Q: The target is a YkgJ family cysteine cluster protein from Pseudomonadota: MTARRCGECTACCDGWLKIRIRDHDVYPGRPCPFSSAAKCSIYAERPVDPCRNFVCGWLAPTSPLPDWMRPDRSDLIFLPASFVWRTIPVDVAVAVGARPKAKARAWLEAFSRDMRRPLLLQSDGEWHAYGPPQFLREMVERISSGLDPLR

The starting design is a 73-residue minibinder: LRAAREAGFSRRETREFRRFVRIVRRLLRQVQRHEERSGDGFRLHLRISEAEAAFFRRHARYFRRYVDEELAR

Backbone model:
Amino acid sequence: MTARRCGECTACCDGWLKIRIRDHDVYPGRPCPFSSAAKCSIYAERPVDPCRNFVCGWLAPTSPLPDWMRPDRSDLIFLPASFVWRTIPVDVAVAVGARPKAKARAWLEAFSRDMRRPLLLQSDGEWHAYGPPQFLREMVERISSGLDPLR
Amino acid sequence: LRAAREAGFSRRETREFRRFVRIVRRLLRQVQRHEERSGDGFRLHLRISEAEAAFFRRHARYFRRYVDEELAR
Repeated sequence: MTARRCGECTACCDGWLKIRIRDHDVYPGRPCPFSSAAKCSIYAERPVDPCRNFVCGWLAPTSPLPDWMRPDRSDLIFLPASFVWRTIPVDVAVAVGARPKAKARAWLEAFSRDMRRPLLLQSDGEWHAYGPPQFLREMVERISSGLDPLR
Repeated sequence: LRAAREAGFSRRETREFRRFVRIVRRLLRQVQRHEERSGDGFRLHLRISEAEAAFFRRHARYFRRYVDEELAR
């Protein structure tokens, strides 16, 4: 099995995730200062945390995502699974820009439905939660309790 | 507004608490409606705006403990 590489994708460095790289805070509107021209200027010297330790859902060795869903092409960053609901991994995805490409969103929604995997998607200034009613009620409780869906 | 009297909310806090409860009630009714129409499938979809999420983050420590009581009849 051939491992994927980011290639020219820098979506996770371009401010769509809230992260800290060395002494630089990265968030929407403030991309990583080392991300330029679809390359990381310090790639060989990337910090272990968060850069080397982060493996987006497309890049992961067990990724279910097709090649065309690389974040720079799909406008969708699939996050590594960090949330489990009743022993079921919850998929979390964040739009690059305002919203993912329509094809990518449709694929992700179908994937969630067909694989019966709960999904949290940030898009169009909204959080979209997909799953059985019990999962949706828990998401209402978490968010109304002030919790960050990405954590 | 039992919670407002019990907690001693100001006029502004009472208005904001009513909004907090109204949003939560709307979301839960949306889930219930989808459940009734679609059963137990992963076809259900719930939307929460970033503005609503931010409002919840701002007020949850103060309001959340009273919300379940207000949602119950």

Where do they meet?

A: The binder's strand pairs with target Trp127 and Ala129, while its second and third helices cover the target helix from Pro133 to Ser145. Binder Phe42, in a loop, rests against target Arg116, Arg117, Pro118, Gly131 and Pro132. Any residue numbered above 73 is the target's. All structures and binding changes here are computed, not measured.

Q: Are serine in place of Gly41, lysine in place of Leu46 and aspartate in place of Glu50 predicted to strengthen or weaken binding?

A: Predicted to weaken it greatly, with no reliable placement on the target. Leu46 pairs with Ala129, and Glu50 hydrogen-bonds to Gly125 and Trp127. Burying lysine's charge at the strand pairing may be costly, though no mutation is isolated.

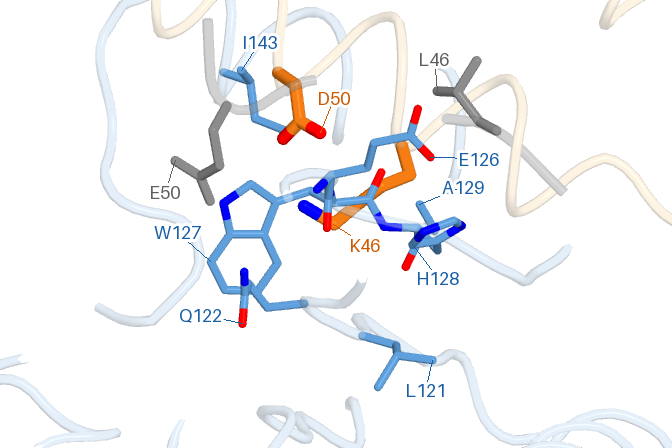
Lysine in place of Leu46 and aspartate in place of Glu50 (old gray, new orange), overlaid on the earlier pose near target Trp127 and Ala129 (blue). Throughout, dashed lines are the polar contacts of just the one model drawn; some don't hold up in repeat predictions, and the text doesn't count them.

Q: Is a variant with methionine in place of Phe42, asparagine in place of Glu50, tryptophan in place of Phe56 and lysine in place of Arg57 an upgrade?

A: No, a large predicted downgrade, without a dependable complex. Phe42 fits against the target's loops and Phe56 against Ile143 and Ser144, so reshaping both may loosen separate anchors at once.

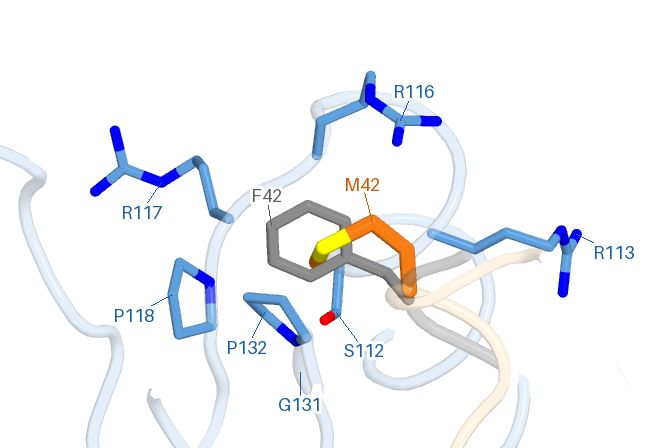
Methionine in place of Phe42, beside target Arg116, Arg117 and Pro118.

Q: Do valine in place of Phe20, tryptophan in place of Phe42, threonine in place of Arg43 and proline in place of Arg64 gain affinity?

A: No, predicted affinity falls sharply, and the binder's position becomes uncertain. Phe20 and Arg64 both meet Ser144 in the starting design. Proline cannot supply arginine's hydrogen bond and may distort the third helix.

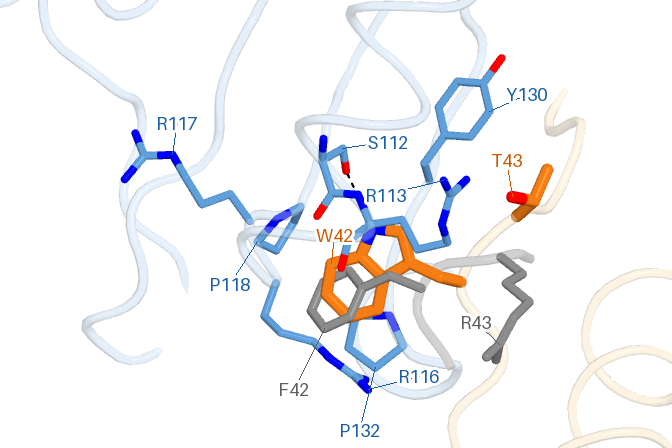
Tryptophan in place of Phe42 and threonine in place of Arg43, near target Arg113, Arg116 and Tyr130.

Q: Do tyrosine in place of Val24, proline in place of Leu44 and glycine in place of His45 strengthen or weaken binding?

A: They are predicted to strengthen it, so this becomes the template, the design that further mutations build on. Val24 only grazes the target helix, whereas Tyr24 lies against Val140, Glu141 and Ser144 and hydrogen-bonds to Glu141. Pro44 trades leucine's contacts with Pro133 and Leu136 for Tyr130. Gly45 gives up histidine's hold on His128 and Tyr130 for a backbone hydrogen bond to Ala129. Better helix coverage and strand pairing may both contribute.

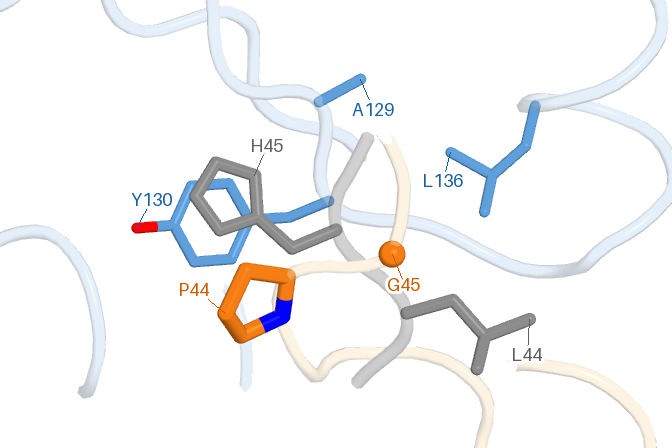
Proline in place of Leu44 and glycine in place of His45, near target Ala129, Tyr130 and Leu136, with the old binder overlaid on the new pose.

Q: Are phenylalanine in place of Tyr24, methionine in place of Leu28, glutamate in place of Gly45 and arginine in place of Ala60 an upgrade?

A: No, a steep predicted downgrade. Phe24 lacks the hydroxyl that bonds to Glu141, Glu45 loses the backbone bond to Ala129, and Arg64 releases Glu141 and Ser144. Met28's added packing on Arg137 and Val140 apparently cannot compensate.

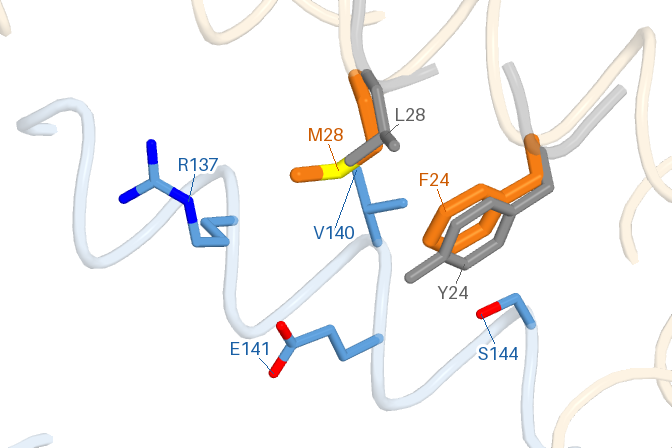
Phenylalanine in place of Tyr24 and methionine in place of Leu28, facing target Arg137, Val140 and Glu141.

Q: Do glutamine in place of Leu28, lysine in place of Gly41 and histidine in place of Phe56 raise affinity?

A: No, modelled affinity drops heavily, and no convincing complex forms. Leu28 and Gly41 only brush the target, but Phe56 covers Ile143, which may suit a more polar ring poorly.

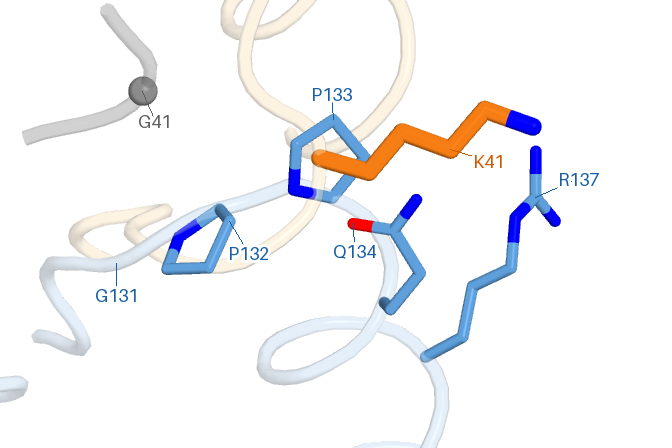
Lysine in place of Gly41, overlaid on the earlier pose near target Gly131, Pro132 and Pro133.

Q: Which way does binding move with tyrosine in place of both Ile48 and Glu50, phenylalanine in place of Ala53 and leucine in place of Ala60?

A: It is predicted to weaken greatly. Both tyrosines add packing against Trp127, and Phe53 reaches Ile143 and Leu147 through Pro149. However, Arg64 leaves Ser144 and Tyr24 stops packing against Glu141. The extra bulk may disturb how the helices sit.

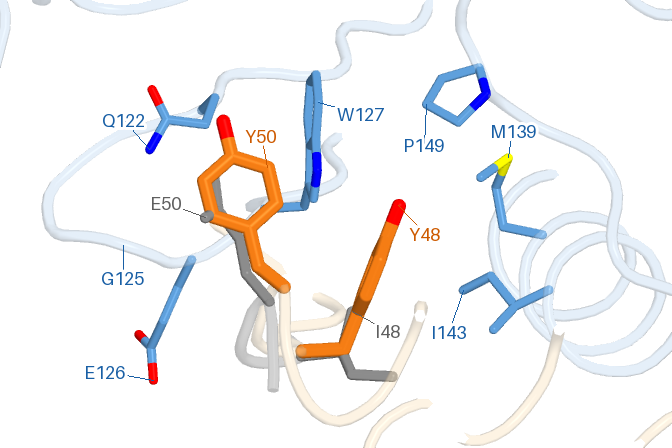
Tyrosine in place of both Glu50 and Ile48, around target Gln122, Trp127 and Ile143.

Q: Are tryptophan in place of Tyr24, leucine in place of Arg43 and lysine in place of Ala60 an upgrade?

A: No, a major computed downgrade. Trp24 keeps tyrosine's packing but not its hydrogen bond to Glu141, and Arg64 no longer rests on Ser144. These losses may outweigh Lys60's new bond to the Ser145 backbone.

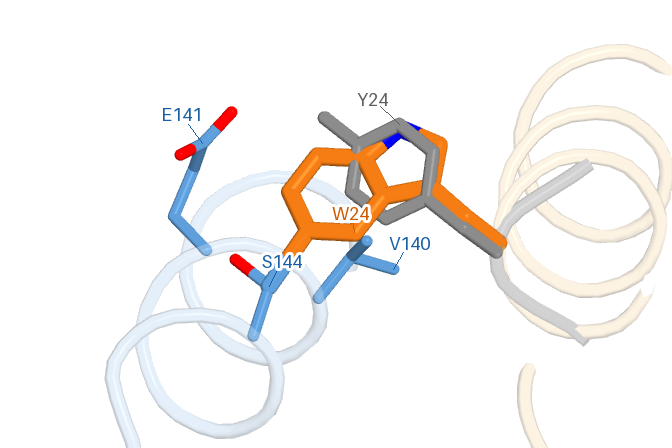
Tryptophan in place of Tyr24, against target Val140, Glu141 and Ser144.

Q: Is there an affinity gain from valine in place of both Phe42 and Ile48, with leucine in place of Phe56?

A: No, predicted affinity is about unchanged, and the template stays. Val42 keeps Arg113 but loses Arg116 and Gly131. Val48 retains the backbone bond to Trp127 but loses Ile143, which Leu56 still covers. Smaller hydrophobic side chains seem tolerable here.

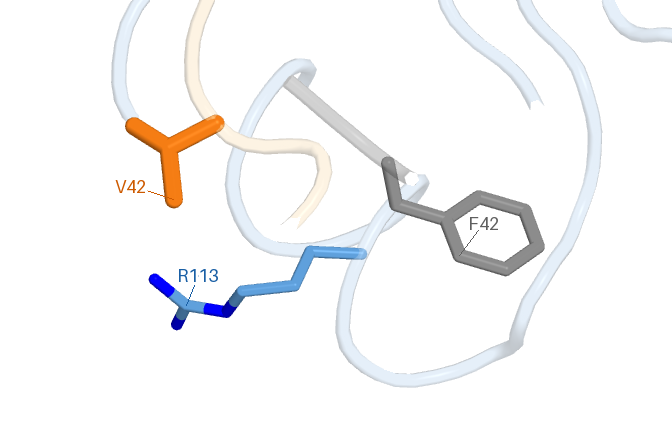
Valine in place of Phe42, beside target Arg113, with the old binder overlaid on the new pose.

Q: Do histidine in place of Tyr24, methionine in place of Arg43 and proline in place of Ala53 strengthen or weaken binding?

A: They are predicted to weaken it severely. His24 still bonds to Glu141 but leaves Val140 and Ser144. The binder shifts: Met43 gains a backbone bond to Gly131, while Pro44 loses Tyr130 and Gly45 loses Ala129. Proline may also strain the third helix.

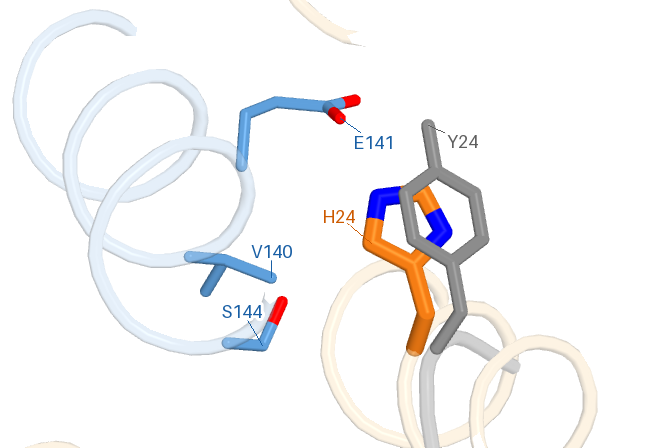
Histidine in place of Tyr24, near target Val140, Glu141 and Ser144.

Q: Are asparagine in place of Leu27, aspartate in place of Val31, tyrosine in place of Leu46 and valine in place of Phe56 an upgrade?

A: No, a large predicted downgrade, with no trustworthy binding mode. In the template, Leu27 and Leu46 cover Val140, and Val31 sits on Pro133, Leu136 and Arg137. Polar or charged replacements probably suit this largely hydrophobic face badly.

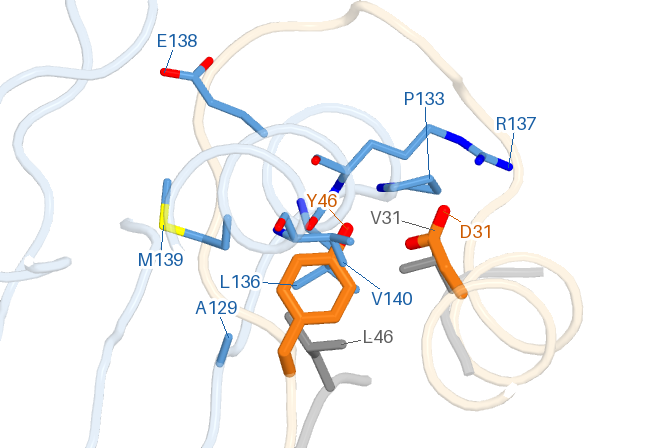
Tyrosine in place of Leu46 and aspartate in place of Val31, overlaid on the earlier pose near target Pro133, Leu136 and Val140.

Q: Does affinity improve with glycine in place of Leu46, glutamate in place of Arg47, lysine in place of Glu50 and leucine in place of Phe56?

A: No, expected affinity is much lower, and the docking is unresolved. Glycine removes the side chain that meets Ala129 and Val140, while Glu47 may repel Glu126, arginine's salt-bridge partner. Leu56 is less suspect, since an earlier variant tolerates it.

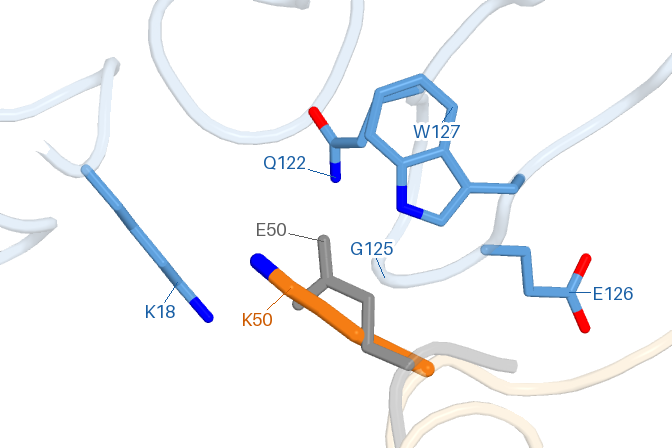
Lysine in place of Glu50, overlaid on the earlier pose near target Gln122, Gly125 and Trp127.

Q: Is binding stronger or weaker with arginine in place of Tyr24, asparagine in place of Asp40 and phenylalanine in place of Arg57?

A: It is predicted to be weaker. Arg24 forms a salt bridge with Glu141 and bonds to Ser144, but loses Val140, and Arg64 comes off Ser144. Asn40 merely skims the target, and Phe57 keeps the Gly146 contact. Polar bonds may not replace tyrosine's ring.

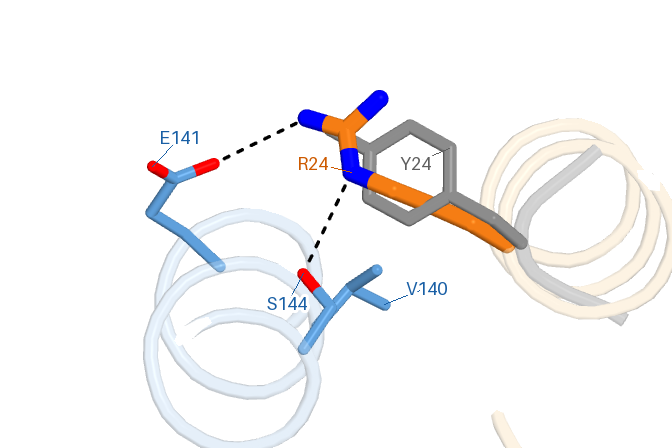
Arginine in place of Tyr24, near target Val140, Glu141 and Ser144.

Q: Are arginine in place of Leu27, tyrosine in place of Phe42, glutamine in place of Leu46 and glutamate in place of Arg47 an upgrade?

A: No, a severe modelled downgrade, leaving no credible bound structure. Both leucines on Val140 turn polar, and the charge facing Glu126 reverses. Either could be responsible.

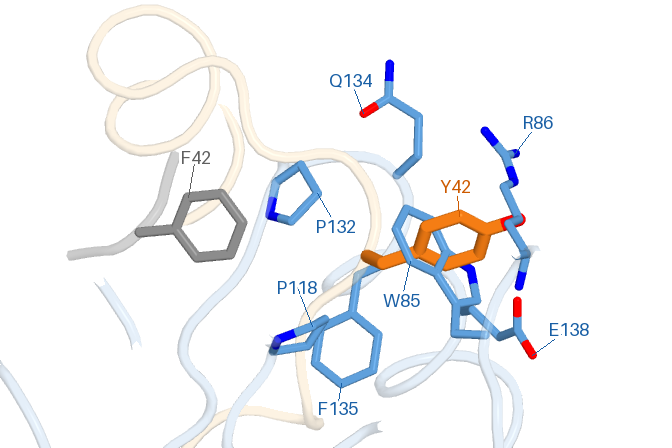
Tyrosine in place of Phe42, overlaid on the earlier pose near target Pro118, Pro132 and Phe135.

Q: Do glutamate in place of Val31, isoleucine in place of Leu46, leucine in place of Glu50 and tyrosine in place of Phe56 gain affinity?

A: No, they greatly reduce predicted affinity. Glu31 keeps almost none of valine's packing, Ile46 loses the Ala129 pairing, Tyr56 has no lasting contact, and Tyr24 loses Glu141. Leu50 leaves Gln122 and Gly125 for Trp127, Met139, Val140 and Ile143, perhaps pulling the binder out of register.

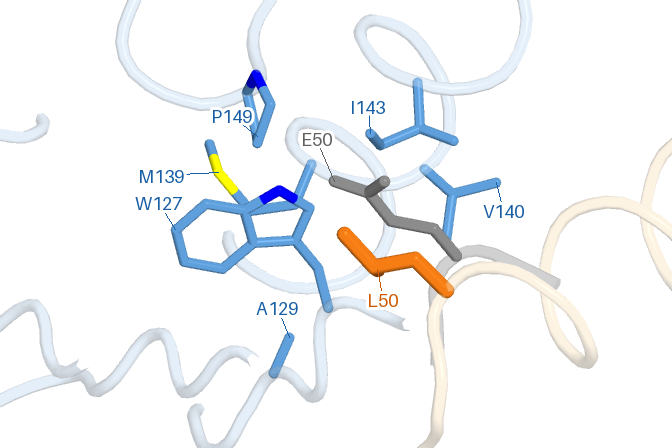
Leucine in place of Glu50, among target Trp127, Met139, Val140 and Ile143, with the old binder overlaid on the new pose.

Q: Do alanine in place of Glu35, proline in place of Gly41, valine in place of Ile48 and arginine in place of Ala53 strengthen or weaken binding?

A: They are predicted to strengthen it, making this the template. Ala53 hardly reaches Ile143, whereas Arg53 lies against Trp127 and forms a salt bridge with Asp148. Pro41 turns a glancing contact into a backbone bond with Gly131, and neighbouring Asp40 gains a salt bridge with Arg116, possibly because the loop is stiffer. Ala35 keeps Pro133 but gives up the Arg137 salt bridge, and Val48 preserves isoleucine's contacts. No single mutation can take the credit.

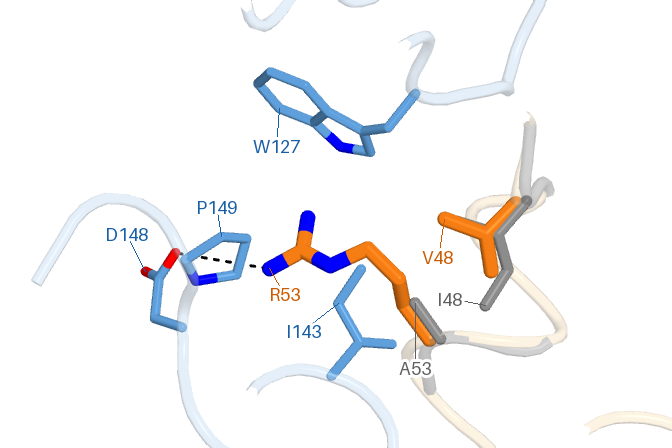
Valine in place of Ile48 and arginine in place of Ala53, near target Trp127, Ile143 and Asp148.

Q: Which design comes out best overall?

A: The predictions favor that template, carrying Tyr24, Ala35, Pro41, Pro44, Gly45, Val48 and Arg53: LRAAREAGFSRRETREFRRFVRIYRRLLRQVQRHAERSGDPFRPGLRVSEAERAFFRRHARYFRRYVDEELAR

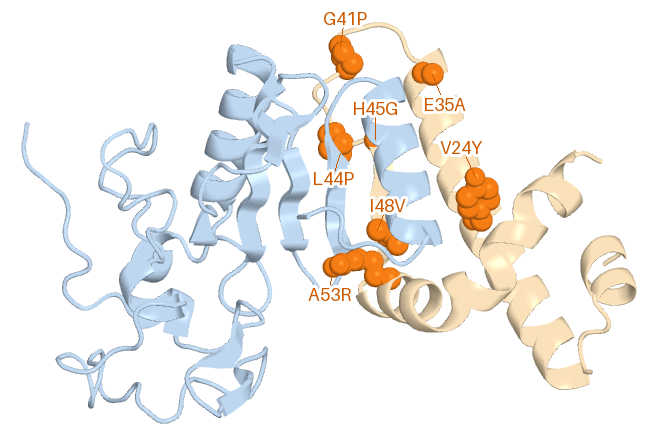
The final complex, with the target pale blue, the binder pale orange and side chains that differ from the start as orange spheres.

Q: What does this target want from a binder?

A: The predictions favor backbone pairing with target Gly125, Trp127, Ala129 and Gly131, beside hydrophobic cover for Pro133, Leu136, Val140 and Ile143. Binder Leu27, Val31, Leu46, Val48 and Phe56 supply that cover, and Pro41, Pro44 and Gly45 accompany the fuller pairing. Positions 42, 48 and 56 appear to accept smaller hydrophobic residues.

At the edges, they favor side chains that both pack and make a polar bond: tyrosine at 24 for target Val140 and Glu141, and arginine at 53 for target Trp127 and Asp148, with Arg64 kept against Ser144.

They disfavor variants with polar or charged residues at 27, 31 or 46, glutamate at 45 or 47, proline in the third helix, or several aromatics crowded around target Trp127. Because the mutations come in groups, each preference remains an inference.